# Nanobody substitutions against an archaeal nucleotidyltransferase domain protein

The target is a nucleotidyltransferase domain protein from Archaea: MFVVAVAYVKTIAQFKDRLVKEFEDWIESIVLYGSVAKNKTHRNSDIDILLVTRDNDKRLYDKISKIRTKIDLENNTLTSLVHMSSEELERYIKLGSPFVKSVAEEGVILYDSGIFKKFRESLVIKG

The starting binder is a nanobody, numbered sequentially along its chain: QVQLQESGGGLVQAGGSLRLSCAASGTISIFGTMGWYRQAPGKEREFVATIVLDVSTNYADSVKGRFTISRDNAKNTVYLQMNSLKPEDTAVYYCAVSRDFMSRRVRDVDYWGQGTQVTVSS

The two are predicted to dock like this:
């Protein structure tokens, strides 16, 4: 419940809203992870985001990177993007990637077509 | 584990106002979403409004301009101010919490309250 937490929420909300509005047909999932997602932030902590997209179109990624930079400047935040296609995500899931598993278990979904939520649910043992 | 308790429902004339409250016990992430959903007789439960912290809000089109969601983060309490009420607002109103940011879909809700009846007479 800090001034820093408000700036993070503003950046996250603005970023998610802009991406969904402009790139919804291309974006499969946007997931917050790392120290900010776990409420373990300190001054100058990065906002760590996993961006999952339909493919690896560099032109679209470059547009998103510019949006990130503009919003970060407006809010005095620092956002780090990790990008993969849905095909790459599926491959990492099959391989048991510790990174992707950690994001699923500890992350906060900002936007999802269903692909990431389905993966997260598959990690829960049914009783 | 989060437990939710709604209050403030009741009977009101069309054009009137009500304020709903929901107190949460337990820990909610600062990025987690609190919100209000409603279910009219014979209909599926539907999104009304959500809020993250006290700064990021989202509203169903049917209530924009009439309803206001707010949150007291120190008390983990969310409010729904309902103005200009119409008979079609009649429903059981449910408080909800999701671990995910700005979640609007019913299936994304992790914890539900027991619900409070709002009845708007014509």
């Amino acid at each position: 419940m800090f001034v820093v937490a408000v700036a993070y929420v503003k950046t996250i909300a603005q970023f998610k809203d802009r991406l969904v509005k402009e790139f919804e047909d291309w974006i499969e999932s946007i997931v917050l992870y790392g120290s900010v997602a776990k409420n373990k932030t300190h001054r100058n902590s990065d906002i760590d985001i996993l961006l999952v997209t339909r493919d690896n179109d560099k032109r679209l990624y470059d547009k998103i990177s510019k949006i990130r930079t503009k919003i970060d400047l407006e809010n005095n935040t620092l956002t780090s993007l990790v990008h993969m296609s849905s095909e790459e995500l599926e491959r990492y899931i099959k391989l048991g990637s510790p990174f992707v598993k950690s994001v699923a278990e500890e992350g906060v979904i900002l936007y999802d077509s269903g692909i990431f939520k389905k993966f997260r649910e598959s990690l829960v043992i049914k009783g | 584990q989060v437990q939710l308790q709604e209050s403030g429902g009741g009977l009101v004339q069309a054009g009137g106002s009500l304020r709903l409250s929901c107190a949460a016990s337990g820990t909610i992430s600062i990025f987690g979403t609190m919100g209000w959903y409603r279910q009219a007789p014979g209909k599926e439960r539907e999104f009304v409004a959500t809020i993250v912290l006290d700064v990021s809000t989202n509203y169903a089109d049917s209530v924009k301009g009439r309803f206001t969601i707010s949150r007291d983060n120190a008390k983990n309490t969310v409010y729904l101010q309902m103005n200009s009420l119409k008979p079609e607002d009649t429903a059981v109103y449910y408080c909800a919490v999701s671990r995910d940011f700005m979640s609007r879909r019913v299936r994304d809700v992790d914890y539900w309250g027991q619900g409070t009846q709002v009845t708007v007479s014509s």

All structures and effects described here are computer predictions, with no laboratory measurement behind them.

Design 1. With the starting nanobody as the template, what do R99H and D108N in CDR3 do? Prediction: The design underperforms in silico. R99 hydrogen-bonds to the backbone of target E105 and G107 and lies against target R120, whereas the shorter histidine makes no lasting contact. Neutral N108 only grazes target K117, giving up the salt bridge of D108. Binder F31 and V55 also lose some packing. Either substitution could be responsible.

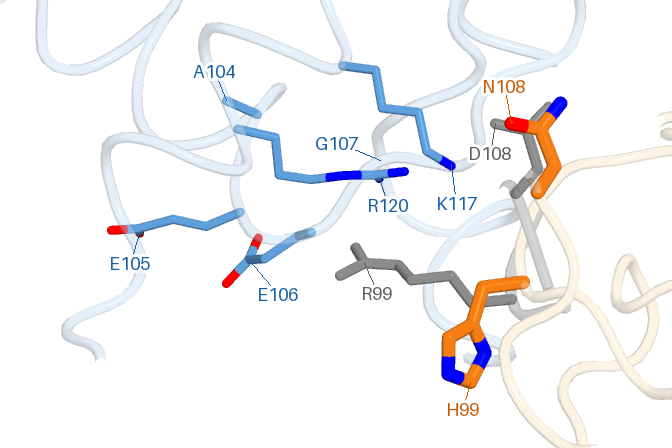
R99H and D108N near target E105, G107, K117 and R120, with old side chains gray, new ones orange and target residues blue. Here and below, any dashes link polar atoms that lie close in one sampled model; only those that persist from model to model count as bonds in the text.

Design 2. How does the template respond to S29D in CDR1 with L53M in CDR2? Prediction: The effect is strongly negative. S29 only brushes target A37 and N39, while L53 rests on the hydrophobic helix residues A5, V6 and V9 of the target. The variant cannot be placed reliably, so the added charge and the more flexible methionine both remain suspects.

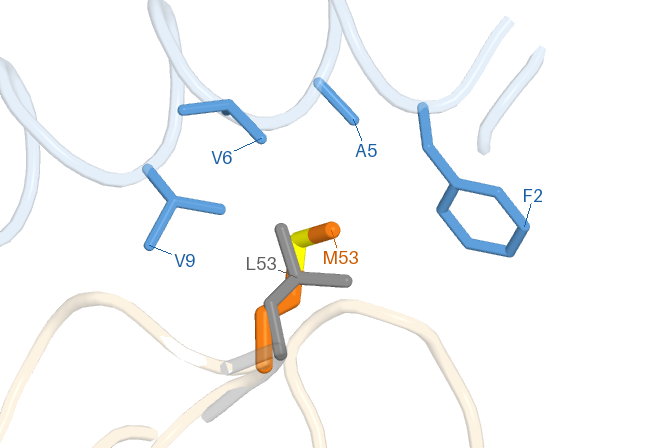
L53M beside target F2, A5, V6 and V9.

Design 3. What follows from D100E, which lengthens an acidic CDR3 side chain? Prediction: The nanobody is expected to bind more weakly. D100 packs against the target's strand residue I109, hydrogen-bonds to its backbone and forms salt bridges with target K117 and R120. Glutamate keeps the packing and the K117 bridge but loses the hydrogen bond and the R120 bridge. The site seems to need the acid at aspartate's exact reach.

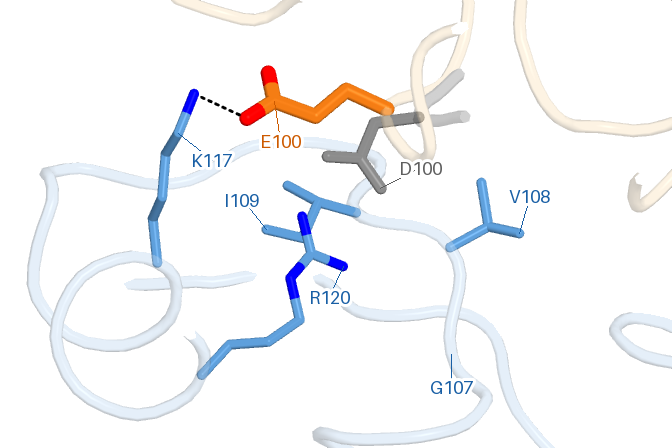
D100E with target I109, K117 and R120.

Design 4. What is the effect of I30G in CDR1 together with F101L in CDR3? Prediction: The pair is highly deleterious in silico. I30 contacts target A5 and N39. F101 sits among target V9, I12, A13, K16 and L110, and its backbone hydrogen-bonds with that of target I109. No dependable complex emerges for the variant. Both substitutions remove hydrophobic bulk, a plausible cause that cannot be assigned to either alone.

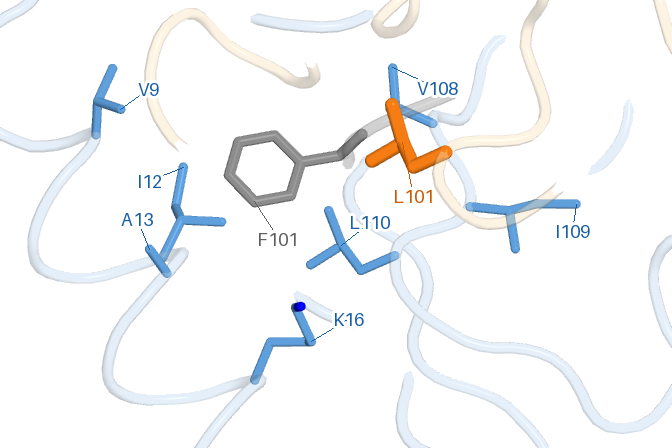
F101L among target V9, I12, A13, K16 and L110.

Design 5. How do the CDR1 substitutions S29G and F31W fare? Prediction: The design outperforms the template in silico and replaces it. F31 occupies a hydrophobic pocket formed by target Y8, V9, I12, L32, V36 and V108. Tryptophan keeps these contacts, reaches target A37 and hydrogen-bonds to the V36 backbone, as its ring NH allows. G29 gives up serine's faint contacts. Elsewhere, binder R105 gains a hydrogen bond to the backbone of target D112, while D100 loses its bridge to target K117. The larger ring is the likelier source of the gain, though it is not tested alone.

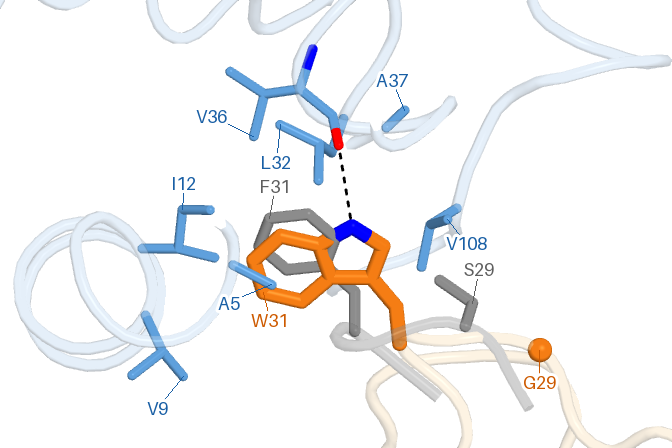
F31W and S29G with target V9, I12, L32, V36, A37 and V108.

Design 6. On the template now carrying G29 and W31, what do D100G and R107D in CDR3 do? Prediction: They are expected to hurt badly. Glycine has no side chain to reproduce D100's hold on target I109 and R120. R107, which hydrogen-bonds to the backbone of target S113, has its charge reversed. The variant's binding mode is unresolved, and the two effects cannot be separated.

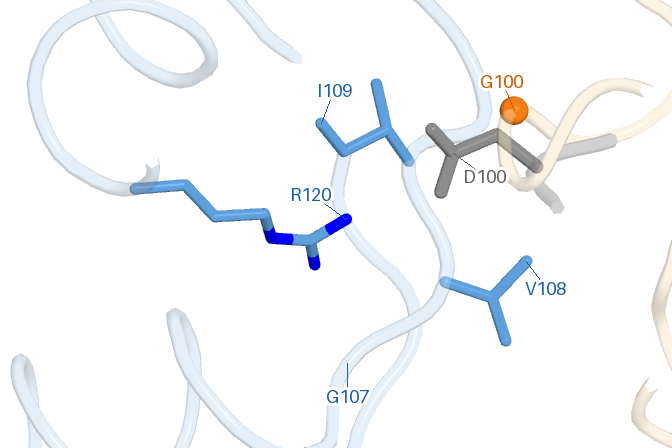
D100G next to target I109 and R120.

Design 7. What happens with L53P in CDR2 and F101V in CDR3? Prediction: Binding is modelled as much weaker. In this template L53 touches target A5, and F101 spans the gap between the target's helix and strand. With no trustworthy model of the variant, one can only infer that valine is too small for that space, that proline distorts CDR2, or both.

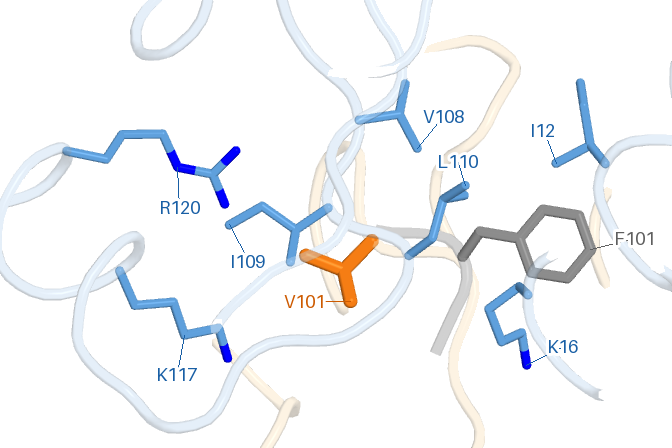
F101V near target I12, K16, I109 and L110.

Design 8. What does D100Y do on its own? Prediction: The design underperforms severely in silico. Tyrosine puts a large, neutral ring where a compact acid meets the backbone of target I109 and the positive charge of target R120. No convincing complex is found. This substitution is sufficient for the loss, probably through crowding and the missing salt bridge.

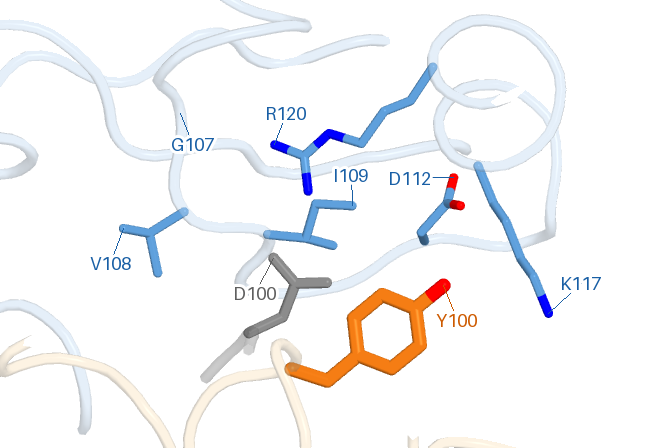
D100Y with target I109, K117 and R120.

Design 9. How does R107G in CDR3 compare with the template? Prediction: Its effect is negative. The arginine's hydrogen bond to the backbone of target S113 disappears, and the glycine backbone bonds to target K117 instead. Binder R99 gains a hydrogen bond to the backbone of target E105, but F101 loses contact with target V9. The new bonds apparently do not compensate, perhaps because a looser loop seats F101 less well.

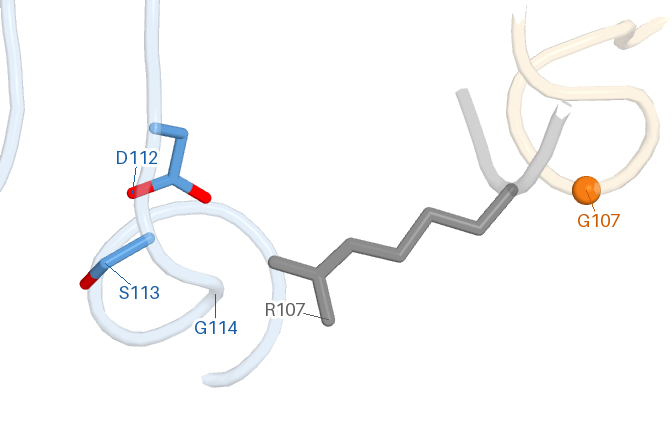
R107G beside target D112, S113 and G114.

Design 10. What comes of pairing V55S in CDR2 with R99Y in CDR3? Prediction: The combination is expected to be very deleterious. V55 makes a hydrophobic contact with target V6, for which polar serine is poorly suited. R99 lies against target R120 despite their like charges. Tyrosine would remove that repulsion, but the variant cannot be positioned with confidence, so its own contribution is unknown.

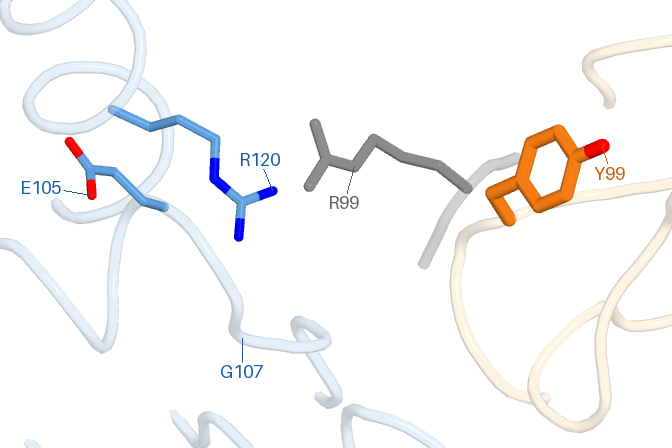
R99Y near target E105, G107 and R120.

Design 11. What is the result of I30L in CDR1 plus D100W in CDR3? Prediction: The computed effect is large and negative. I30 now touches target F2 and N39, and leucine is a mild change of shape. Tryptophan in place of the acid facing target I109 and R120 is far more drastic. The variant's structure is too uncertain to read, but design 8 points toward position 100.

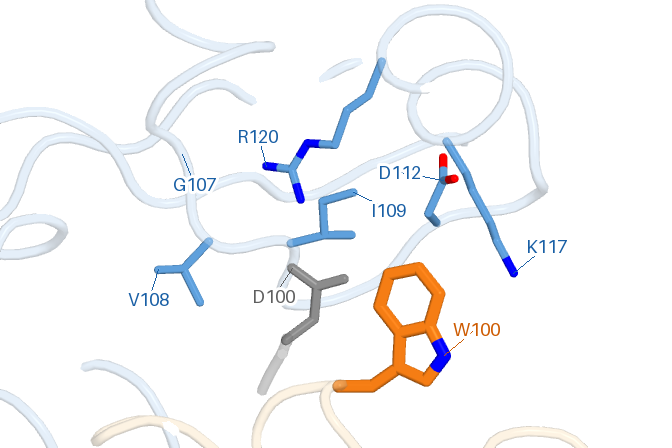
D100W with target I109, K117 and R120.

Design 12. How do S103L and R105K in CDR3 affect the template? Prediction: They are about neutral in silico and are not carried forward. S103 grazes target K16 and R105 hydrogen-bonds to the backbone of target D112, while neither replacement keeps a steady contact. Meanwhile, binder M102 packs against target Y111 and the backbone of binder R107 bonds to target K117. The lost contacts may be minor, or offset by these gains.

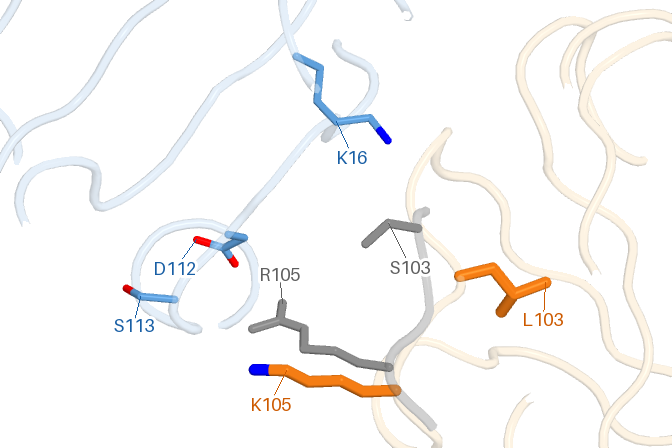
R105K and S103L near target K16, D112 and S113.

Design 13. What if W31F restores the original CDR1 residue while D100F changes CDR3? Prediction: The nanobody is expected to bind far more weakly, and its placement becomes uncertain. Phenylalanine at 31 cannot make tryptophan's hydrogen bond to target V36, but it fits the pocket in the starting design. That suggests the greater harm comes from another aromatic ring replacing D100 beside target I109 and R120.

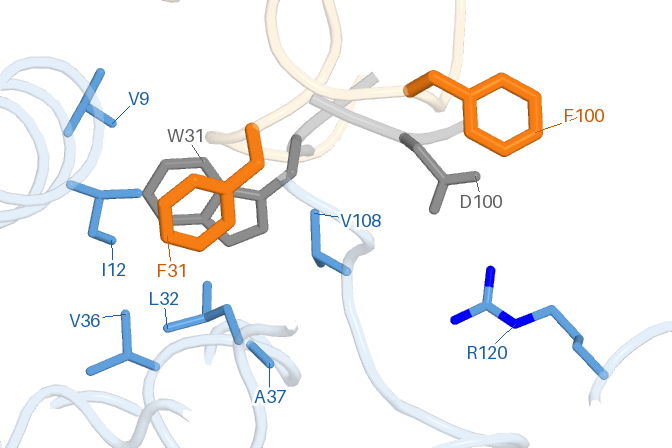
W31F and D100F with target V9, I12, V36, V108 and R120.

Design 14. What does F101M alone do in CDR3? Prediction: This substitution is expected to hurt. Methionine preserves the backbone hydrogen bond with target I109 and the packing against target L110, but loses the contacts with helix residues V9, I12, A13 and K16 of the target. A slender, flexible chain evidently covers this surface less well than a broad ring does.

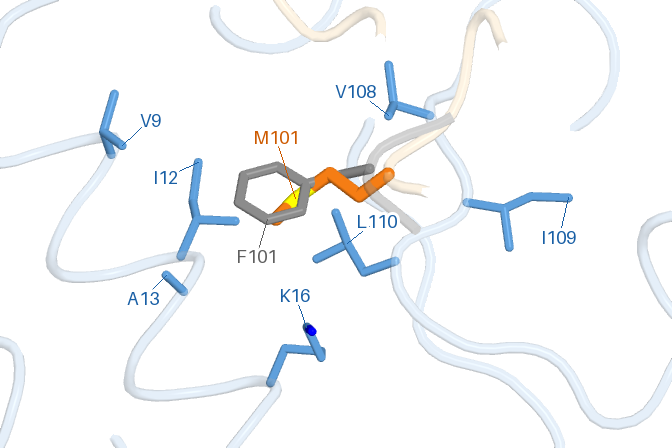
F101M among target V9, I12, A13, K16, I109 and L110.

Design 15. How do the charge-preserving CDR3 substitutions R99K and D100E perform? Prediction: They fall far short of the template in silico, and no reliable binding mode is found. Both original residues contact target R120, and D100 also bonds to the backbone of target I109. Glutamate already loses that bond in design 3, and lysine lacks arginine's flat head group for packing. Side-chain shape appears to matter here along with charge.

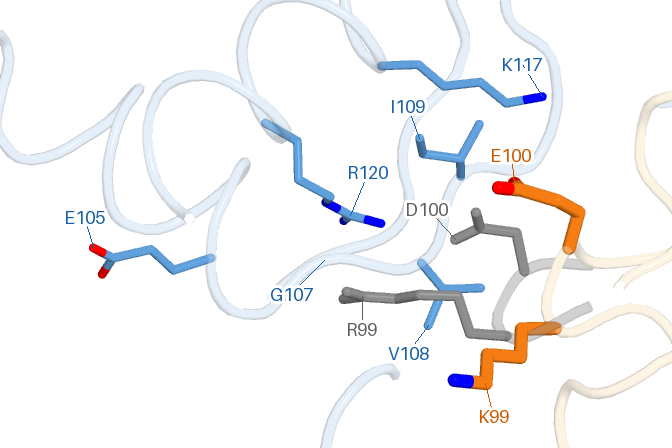
D100E and R99K near target I109, K117 and R120.

Design 16. What is the effect of D54G in CDR2? Prediction: It is beneficial in silico, and this design becomes the template. Neither aspartate nor glycine makes a steady contact with the target, so direct contacts do not explain the gain. Glycine may ease the turn between binder L53 and V55, or removing a charge near the target's hydrophobic helix face may help.

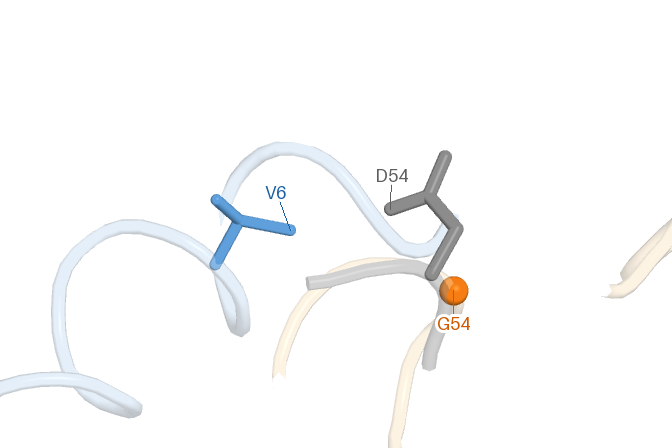
D54G with target V6.

Design 17. With G54 in the template, how does D100Y fare? Prediction: The effect is again strongly negative. D100 still bonds to the backbone of target I109 and pairs with target R120, and the tyrosine variant again yields no credible complex. The CDR2 change does not appear to relax the need for aspartate.

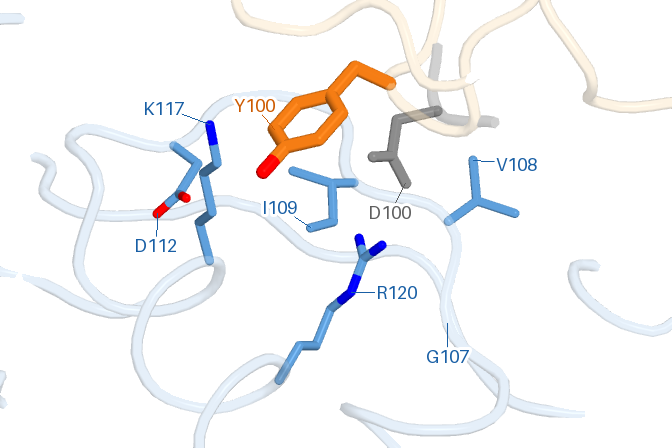
D100Y beside target I109, K117 and R120.

Design 18. What do F101P and D108S in CDR3 do? Prediction: Much weaker binding is expected, with no well-defined complex. In this template the F101 backbone hydrogen-bonds with both target I109 and K16. Proline lacks the backbone NH used in strand pairing, as well as the aromatic ring. D108 only skims target K117, making F101P the likelier cause.

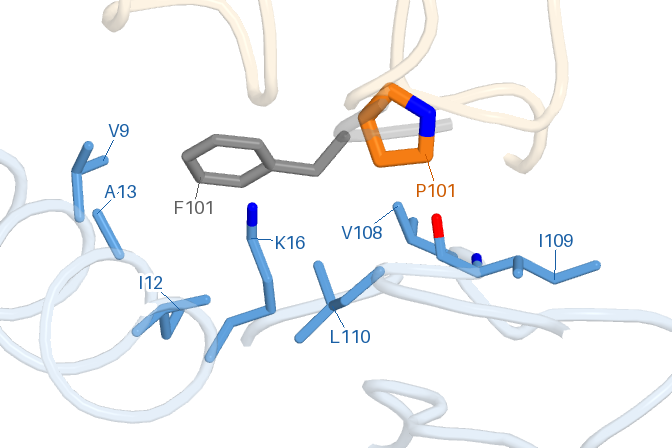
F101P among target V9, I12, K16, I109 and L110.

The best design overall is design 16, which carries S29G, F31W and D54G. It far outperforms the starting nanobody in silico, although its modelled interface is only moderately certain.

Its sequence is: QVQLQESGGGLVQAGGSLRLSCAASGTIGIWGTMGWYRQAPGKEREFVATIVLGVSTNYADSVKGRFTISRDNAKNTVYLQMNSLKPEDTAVYYCAVSRDFMSRRVRDVDYWGQGTQVTVSS

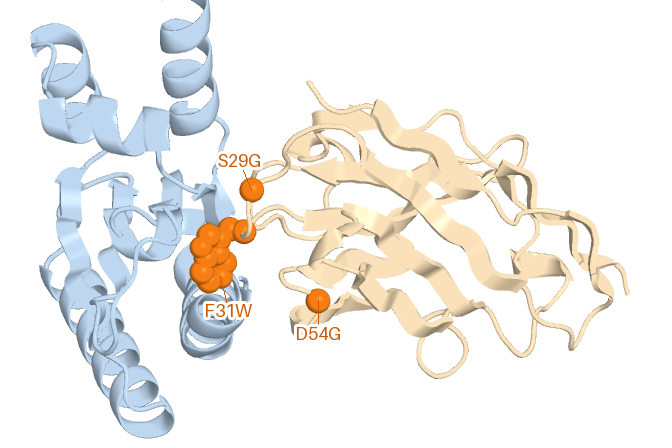
The final complex, with the target pale blue, the binder pale orange and the side chains that differ from the start as orange spheres.

For this target, the predictions favor two aromatic anchors and a precisely placed acid. Tryptophan at binder position 31 fills the pocket around target V9, I12, L32, V36 and V108 and bonds to the V36 backbone. Phenylalanine at 101 covers the target helix from V9 to K16 while its backbone pairs with target I109. Aspartate at 100 links that same strand residue to target R120.

Around this core, the predictions favor hydrophobic residues at binder positions 30, 53 and 55 against the target's N-terminal helix, and arginine at 99, though these are only changed in pairs. They also favor glycine at 54 and arginine over glycine at 107. Glycine at 29 accompanies a gain, and positions 103 and 105 appear tolerant. The changes to avoid are a longer, bulkier or uncharged residue at 100 and the loss of the aromatic ring at 101.